# Substitutions in a minibinder against a Gordonia sortase family protein

The target is a sortase family protein from Gordonia, possibly a single domain of it. The site combines strands, adjoining loops and a short helical stretch, and the 64-residue binder meets it with two helices and a C-terminal tail.

Target sequence: MATEAAAPVELTARGGRAHVDPVATDAGGALIPPTSVARLGWWVDSALPGSGRGTVVITGHIDDSTQGTGFAARFAGMRPGERVTVTTAGGGPVDYRITRVDETDKASGEGSGGLPVAELNRQDGVETLALVTCGGPFIGPPLGYRDNIIAWATRA

Starting binder: QIFRDEAELEAFLEELVGSSFEEVKEKLKEMGLSEDEVYAAMLKWIMIRREHNPDRRKLVLEKL

A model of the two together, with the target as the first chain:
């Protein structure tokens, strides 16, 4: 099986598949998933699956008021040892296993909303997959309420 | 055809390595590429950009 590093095009986990689109941060550093809740977004400046280094960042909407439940709703329920497979543009599968799932309540007063920005931005070290979602939309005043959920995985 | 061969496309994309992701995407659409062609060209542009600046993170992920 080829394991060449290349952009992800599909992710398989928990009995489902999602297309993966390239996405970029805006000028304020925000990473917006694809509009469709059925799709995921790969942060184009993150590591390549199969590269052997850095953090591969893939994001998605947990739900949307019009579209319903998103593929990324799966991330919250993942458990250590679960398999995630990324299919790359090079055609090879890259397999990962979940190591932990972090959930941070944004309203708890954590700085960047509890995001581990240094780890998400890491370009070196052990190749790691970060499956990121934001729970629920902001609901105007009082301050909208959302969690950050990150399922972490390492090469299998 | 908008590009005669792969070398012409790559040369064009190489000139855009200083542009933003969205600027490149919109420029390709304005040239008349289909959605599938834009998708394939954007992936190629991303790889070219990564080669030009292996430590290219000028904008970091700060929020979702």
């Amino acid at each position: 099986m080829a394991t060449e590093a290349a952009a992800p095009v599909e992710l398989t986990a928990r009995g489902g598949r999602a297309h993966v689109d390239p996405v970029a941060t805006d000028a304020g550093g925000a990473l917006i998933p694809p509009t469709s809740v059925a799709r995921l977004g790969w942060w184009v400046d993150s590591a390549l699956p199969g590269s052997g280094r850095g953090t591969v960042v893939i994001t998605g909407h947990i739900d949307d008021s019009t579209q319903g439940t998103g593929f990324a709703a799966r991330f919250a329920g993942m458990r250590p040892g679960e398999r995630v497979t990324v299919t790359t543009a090079g055609g090879g599968p890259v397999d990962y296993r979940i190591t932990r799932v972090d959930e941070t309540d944004k309203a708890s007063g954590e700085g960047s909303g509890g995001l581990p920005v240094a780890e998400l931005n890491r370009q070196d070290g052990v190749e790691t997959l970060a499956l990121v979602t934001c729970g629920g939309p902001f609901i105007g005043p009082p301050l909208g309420y959302r969690d950050n959920i990150i399922a972490w995985a390492t090469r299998a | 055809q908008i590009f005669r061969d792969e070398a012409e496309l790559e040369a064009f994309l190489e000139e855009l390595v200083g542009s933003s992701f969205e600027e490149v995407k919109e420029k390709l659409k304005e040239m008349g590429l289909s959605e599938d062609e834009v998708y394939a060209a954007m992936l190629k542009w991303i790889m070219i950009r990564r080669e030009h600046n292996p430590d290219r993170r000028k904008l970091v992920l700060e929020k979702l």

All structures and effects described here come from computation, and none has been measured by experiment. Each step modifies the parent, meaning the best design so far. Target residues are labelled as such, and all others belong to the binder.

At the start, F21 in helix 2 and Y39, L43 and I46 in helix 3 gather around target P22. Further along helix 3, M47 touches target L48, R49 forms a salt bridge with target D45, and R50 hydrogen-bonds to the backbone of target V44 and S46. The tail then runs past target G29, L31 and W43.

## Helix 3 and its flanking contacts

Step 1. According to the structural model, M47L/R57K decreases binding to the target. L47 still rests on target L48, but K57 loses the arginine's hydrogen bond to the backbone of target D45 and its contact with target Q123. Lysine keeps the charge with less reach and fewer hydrogen-bond donors, which may matter, although either substitution could be responsible.

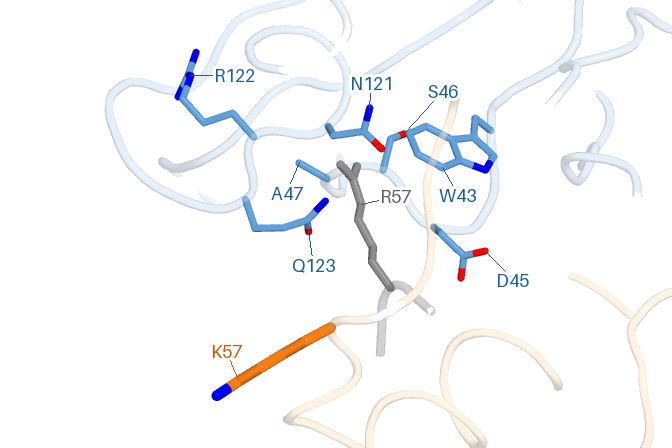
R57K beside target D45 and Q123, with the old side chain in gray, the new one in orange and target residues in blue. Only one of the repeated predictions is pictured each time, with dashes for its possible hydrogen bonds; the discussion ignores those that don't recur across predictions.

Step 2. Relative to the parent, L43E/R50M makes the predicted interaction far weaker. The variant cannot be placed reliably on the target, so only the old contacts offer clues. Glutamate brings a charge where L43 lay against target P22, and methionine cannot supply the hydrogen bonds that R50 gave to the target backbone. Both are plausible costs.

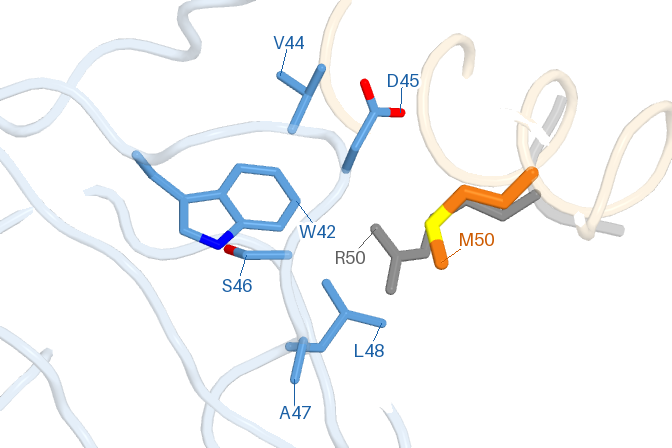
R50M with target V44, S46 and L48.

Step 3. With M47V, modelled binding is probably far looser than the parent's. The methionine lay against target L48, and the variant has no trustworthy bound arrangement. Valine is shorter, branches close to the backbone and is less suited to a helix, so it may fail to reach that leucine or may disturb helix 3.

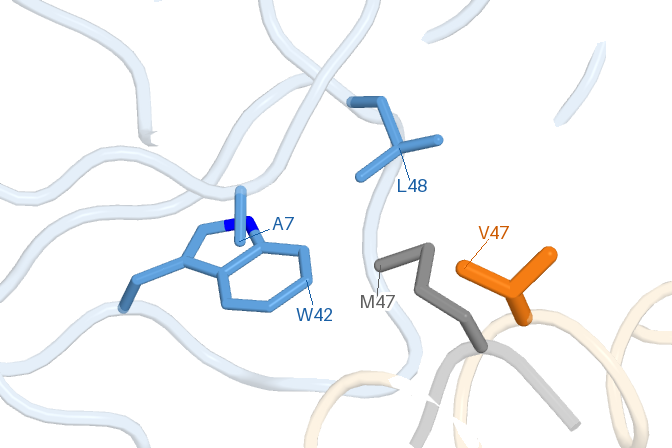
M47V with target A7, W42 and L48.

Step 4. The F21Y/L64Y pair sharply reduces predicted affinity, and the model settles on no dependable placement. In the parent, F21 contacts target P22, A24 and V44, while L64 contacts target L115, V132 and N148. Tyrosine adds a hydroxyl to the first of these largely nonpolar patches and bulk to the second, and the two effects cannot be separated.

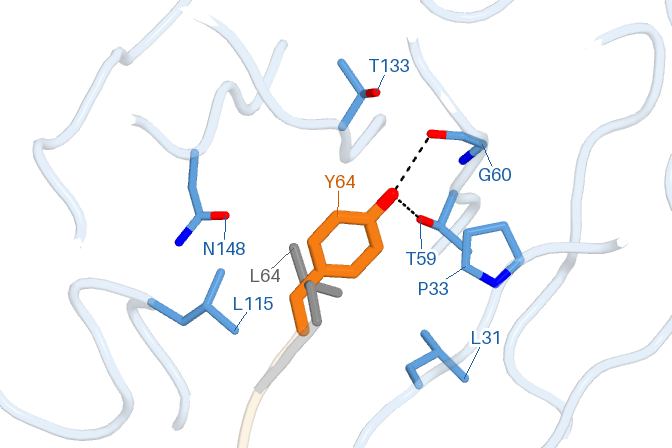
L64Y with target L31, L115 and N148.

Step 5. Swapping in M47L/K63N is expected to leave a much weaker binder, again with no reliable placement. K63 touched target A30 and paired its backbone with target G29 and L31. Asparagine could in principle keep those backbone bonds, so the contacts do not explain the result. The milder loss in step 1, which also carried M47L, suggests that K63N contributes.

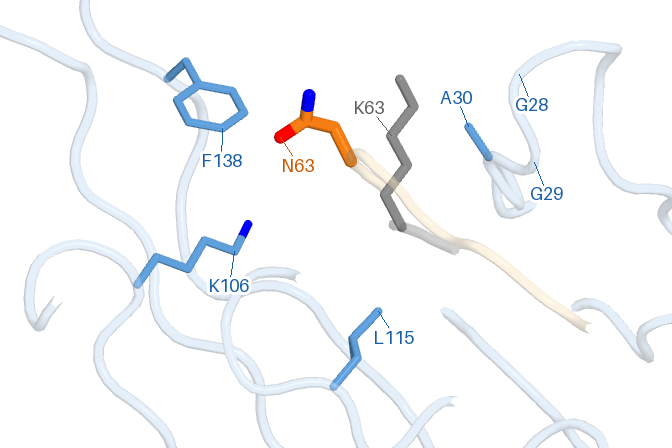
K63N near target G29 and A30, with the variant laid onto the earlier design's pose.

## The patch around target P22

Step 6. Y39I is probably a neutral change in the model. The tyrosine lay on target P22, whereas isoleucine only grazes target D21, P22 and R39. Meanwhile F21 gains contact with target V23. The aromatic ring at position 39 therefore seems dispensable in this parent, and the tyrosine stays because nothing is gained.

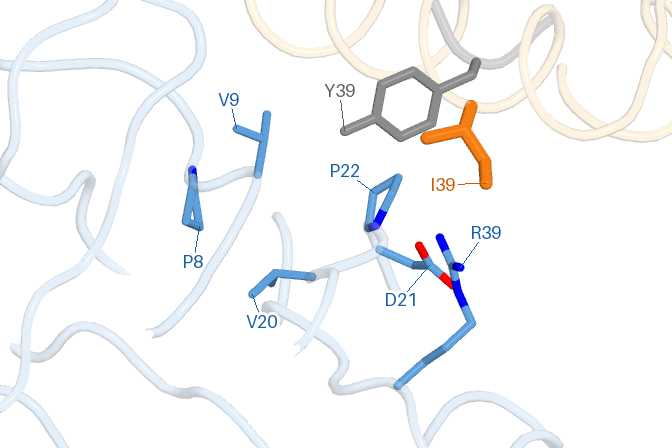
Y39I with target D21, P22 and R39.

Step 7. According to the model, F21L increases binding, and the variant becomes the parent. Leucine keeps the contacts with target P22, A24 and V44 and adds target V23, although Y39 leaves target P22 and L61 leaves target T25. A smaller, nonplanar hydrophobic side chain may fit this patch more comfortably than a rigid ring.

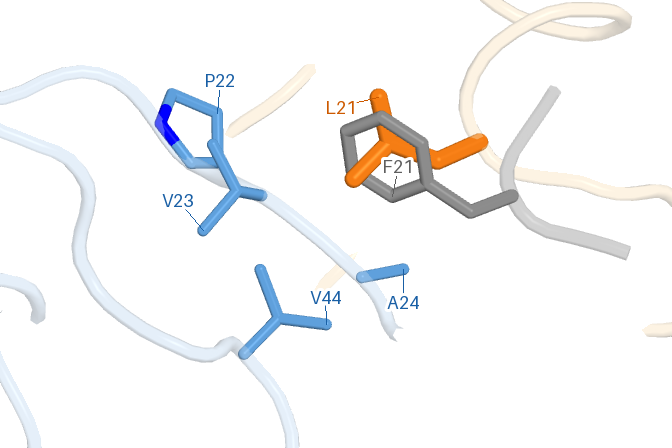
F21L with target P22, V23, A24 and V44.

Step 8. Compared with the new parent, L43Y/V60E makes the computed interaction much weaker. Y43 keeps target A7, trades target P22 for V9 and hydrogen-bonds to the backbone of target P8 and V20. E60 only brushes target G29 and N121, and lacks the valine's slight contact with target W43. The new hydrogen bonds do not rescue the design, perhaps because packing on the proline matters more or because the added charge is poorly accommodated.

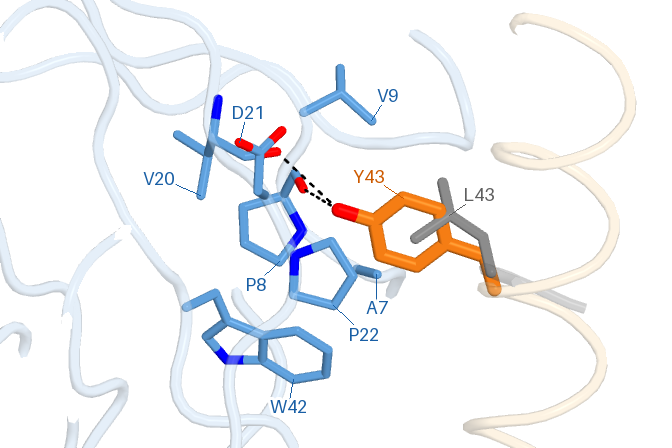
L43Y with target A7, P8, V9, V20 and P22.

## The target loop around D45 and the binder tail

Step 9. With R50Y/E62Q, predicted binding is probably much looser. Y50 has no persistent contact, giving up both target L48 and the hydrogen bonds to the backbone of target V44 and S46. Position 62 stays peripheral, with glutamate skimming target S112 and L115 and glutamine skimming target G28 to L31 and L115. The arginine is the likelier loss, though this pair cannot establish that.

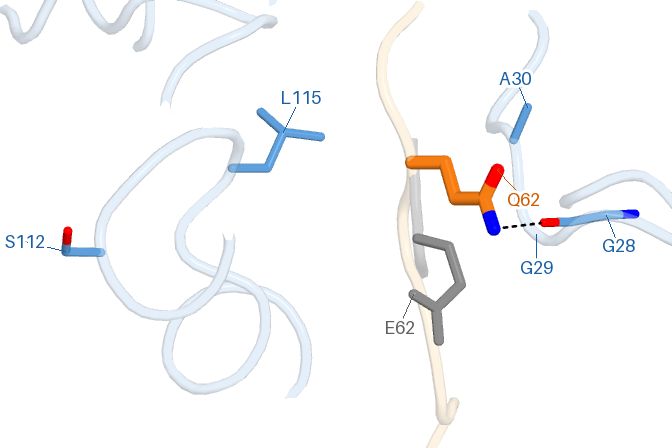
E62Q with target G28, G29, A30, S112 and L115.

Step 10. The R56A/K63L combination reduces predicted affinity. Alanine removes the salt bridge and packing between R56 and target D45, and position 63 moves from target A30 to target V132. The new hydrophobic contact suits leucine, but it apparently does not offset the lost contact with the aspartate or the rearrangement of the tail.

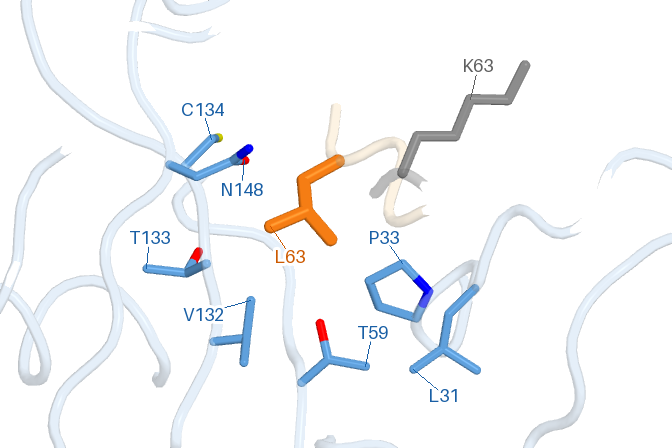
K63L with target L31, P33 and V132, with the old binder laid onto the new pose.

Step 11. Swapping in I46T/E62A yields what is predicted to be a stronger binder, and both substitutions are carried forward. T46 keeps target P22 and V44 but releases target W42. Where the glutamate had only marginal contacts, A62 sits against target G29 and forms a backbone hydrogen bond with it. Y39 also gains target D21, and L61 regains target T25. Smaller side chains may let the binder settle closer, but neither substitution can be credited alone.

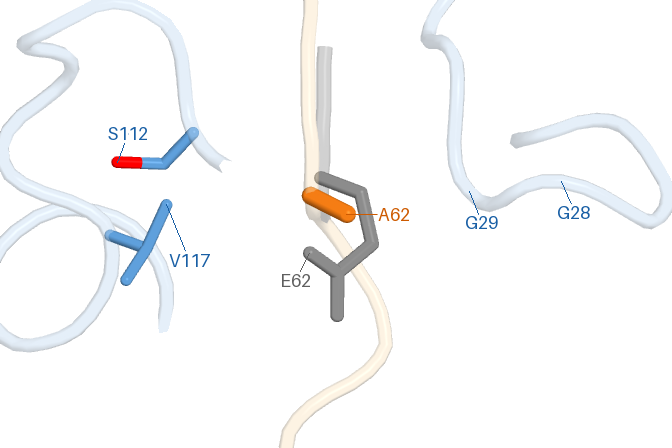
E62A with target G28, G29, S112 and V117.

Step 12. R50Y on its own probably makes a worse binder in the model. The ring contacts target L48, but the hydrogen bonds to the backbone of target V44 and S46 disappear. Helix 3 also rearranges its contacts, with L43 moving from target P22 to V9 and T46 from target V44 to W42. This suggests that arginine, which can donate to several backbone carbonyls at once, holds the helix in position in a way that packing alone does not.

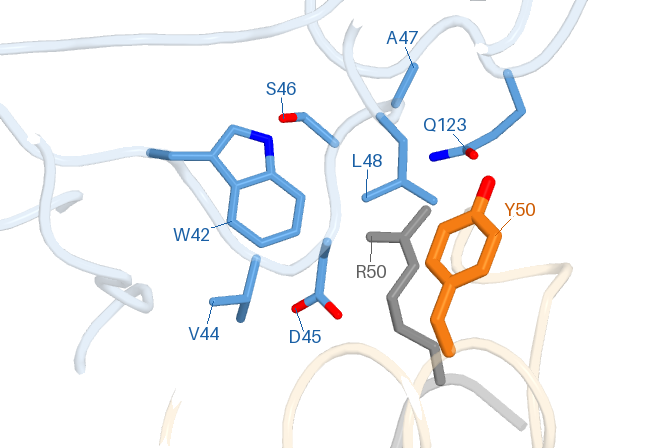
R50Y with target V44, S46 and L48.

Step 13. According to the model, L61G leaves binding essentially unaffected, and it is not adopted here. The leucine contacted target T25, L31 and W43, with a backbone hydrogen bond to target N121. In the variant the tail slides along: L59 takes over target L31 and W43, while V60 and G61 replace A62 and K63 as backbone partners of target G29. G61 also bonds to target L31. One leucine seems able to stand in for another.

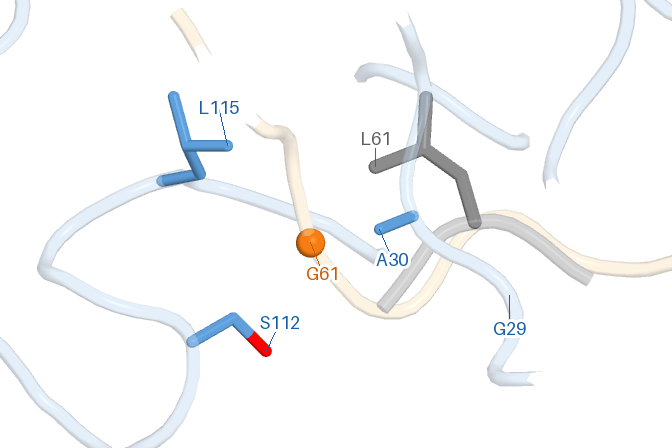
L61G near target G29 and A30, with the old binder laid onto the new pose.

## Helix 2 and the surface around target W43

Step 14. Relative to the parent, the reversion L21F makes the predicted interaction far weaker. Both side chains touch target P22, V23, A24 and V44, so the local contacts do not explain the difference. Elsewhere, Y39 loses target V9 and its hydrogen bond to the backbone of target V20. The larger ring may displace the neighbouring helix, in keeping with the preference seen in step 7.

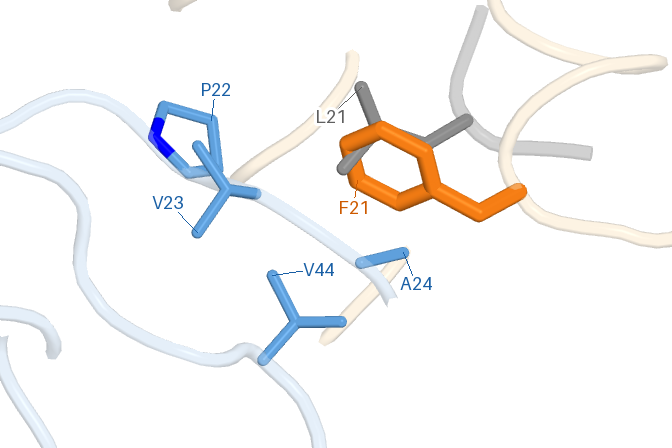
L21F with target P22, V23, A24 and V44.

Step 15. With L43I/M47F/R50A/V60Q, modelled binding is probably far looser, and no credible complex emerges. The substitutions alter the side chains facing target P22, L48 and W43, and remove the arginine that bonds to the target backbone. Step 12 makes R50A a reasonable suspect, but any of the four could contribute.

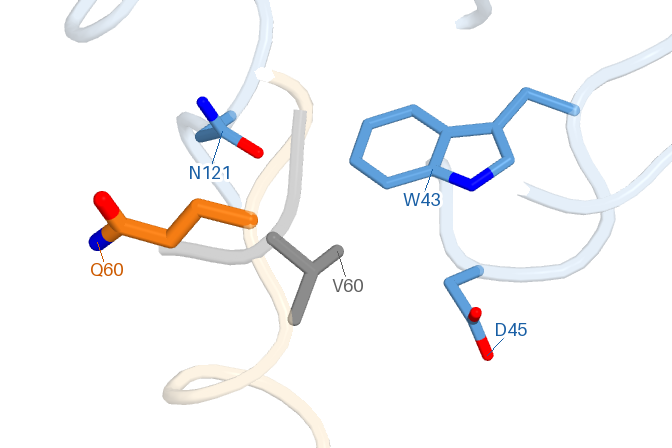
V60Q with target W43, D45 and N121.

Step 16. The V60K substitution is neutral with respect to predicted affinity and is not kept. In this parent, valine lies on target W43 and makes a backbone hydrogen bond to target N121. Lysine only grazes these residues and target T25 and G29, which suggests that the valine's contacts contribute little.

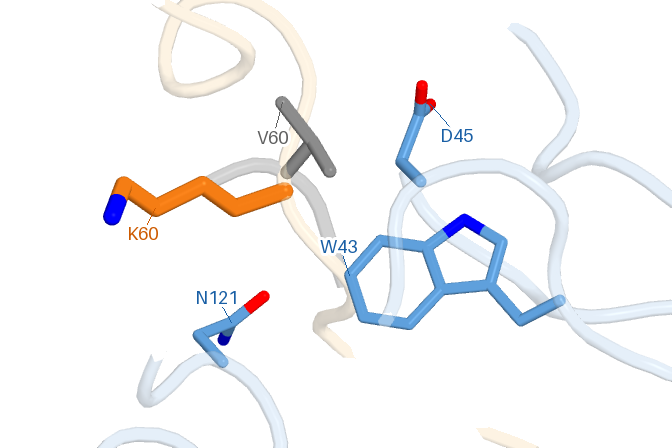
V60K with target W43, D45 and N121.

Step 17. Swapping in L21F/V60K is expected to leave a far weaker binder. F21 touches the same target residues as leucine, and K60 again makes only glancing contacts. Y39 once more loses target V9 and V20, and R50 loses target L48. Steps 14 and 16 test each substitution separately on this parent and point to L21F as the cause.

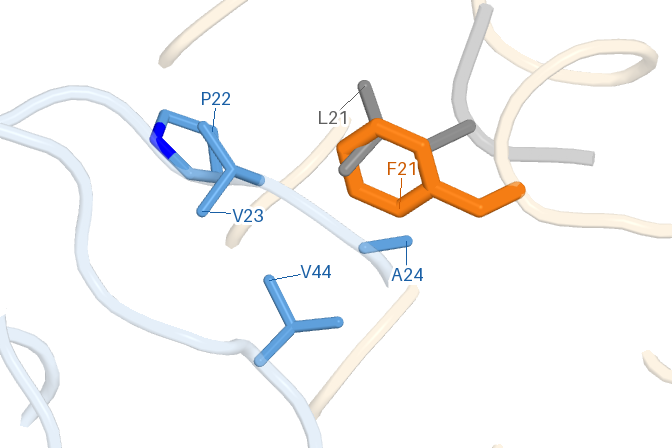
L21F in the double variant, with target P22, V23, A24 and V44.

## The tail along target N121 and Q123

Step 18. R57A is probably a neutral change by this modelling, so the parent stands. Here the arginine only brushes target Q123, and alanine makes no lasting contact. R56 gains a salt bridge with target D45, which may compensate. Unlike in the starting design, R57 has little interaction to lose.

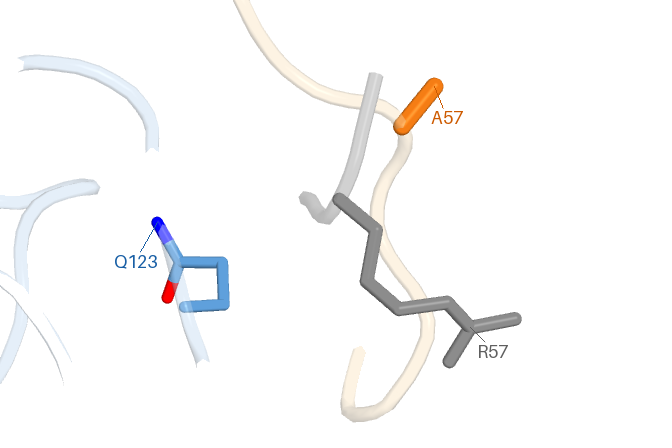
R57A with target Q123.

Step 19. According to the structural model, K27L/R56P/L59M/L61G increases binding, and all four substitutions are kept. The binder shifts on the target. Position 27 makes no steady contact before or after, while P56 keeps the arginine's packing on target D45 and adds target Q123. L59 only rested on target N121, but M59 bonds to it through the backbone and reaches target L31, W43, V117 and L120.

G61 gives up the leucine's packing and pairs with the backbone of target L31. A62 and K63 release target G29, while R57 gains target D45 and K58 gains target N121. Because L61G alone is neutral, the gain appears to need at least one of its companions. Flexible methionine may fill the vacated hydrophobic site well, and proline may steady the tail, but neither is tested alone.

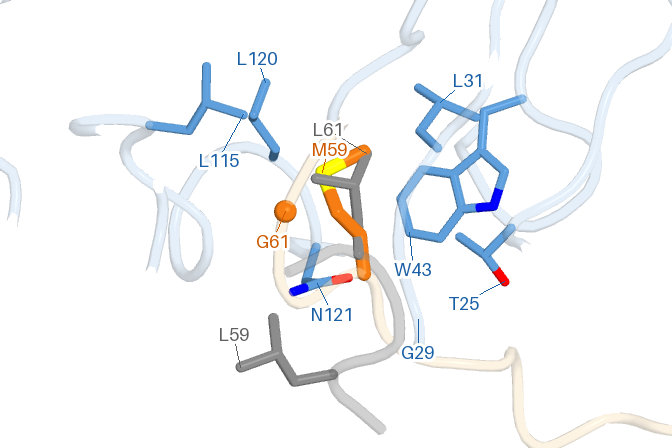
L61G and L59M with target L31, W43, L120 and N121, with the old binder laid onto the new pose.

## The resulting interface

The best design is that of step 19, carrying F21L/K27L/I46T/R56P/L59M/L61G/E62A. Its modelled interface is confident, and it is predicted to bind far better than the starting design.

Final binder: QIFRDEAELEAFLEELVGSSLEEVKELLKEMGLSEDEVYAAMLKWTMIRREHNPDPRKMVGAKL

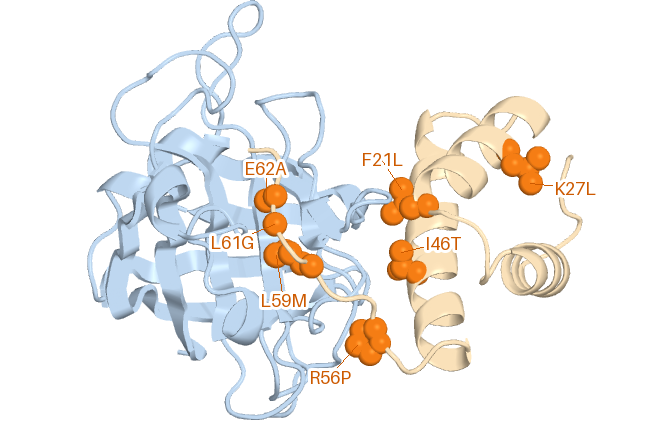
The whole final complex, with the target in pale blue, the binder in pale orange and side chains that differ from the start as orange spheres.

On the patch from target P22 to A24 and V44, the predictions favor leucine over phenylalanine at position 21, with L43 and the small T46 alongside. Further along helix 3, they favor methionine at 47 against target L48 and arginine at 50 to bond with the backbone of target V44 and S46. R49 pairs with target D45 but is never varied.

In the tail, the predictions favor a hydrophobic side chain on target L31 and W43, supplied by M59 in the best design. Beyond it, V60, G61 and K63 make backbone hydrogen bonds to target G29 or L31, next to the small A62, and K63 also forms a salt bridge with target D26. Positions 39, 57 and 60 each tolerate the single substitution tried there.

The clearest choices to avoid are phenylalanine at 21, valine at 47 and tyrosine at 50. Every variant that replaces L43 or K63 is also predicted to bind less well, although those positions are only changed in combination with others.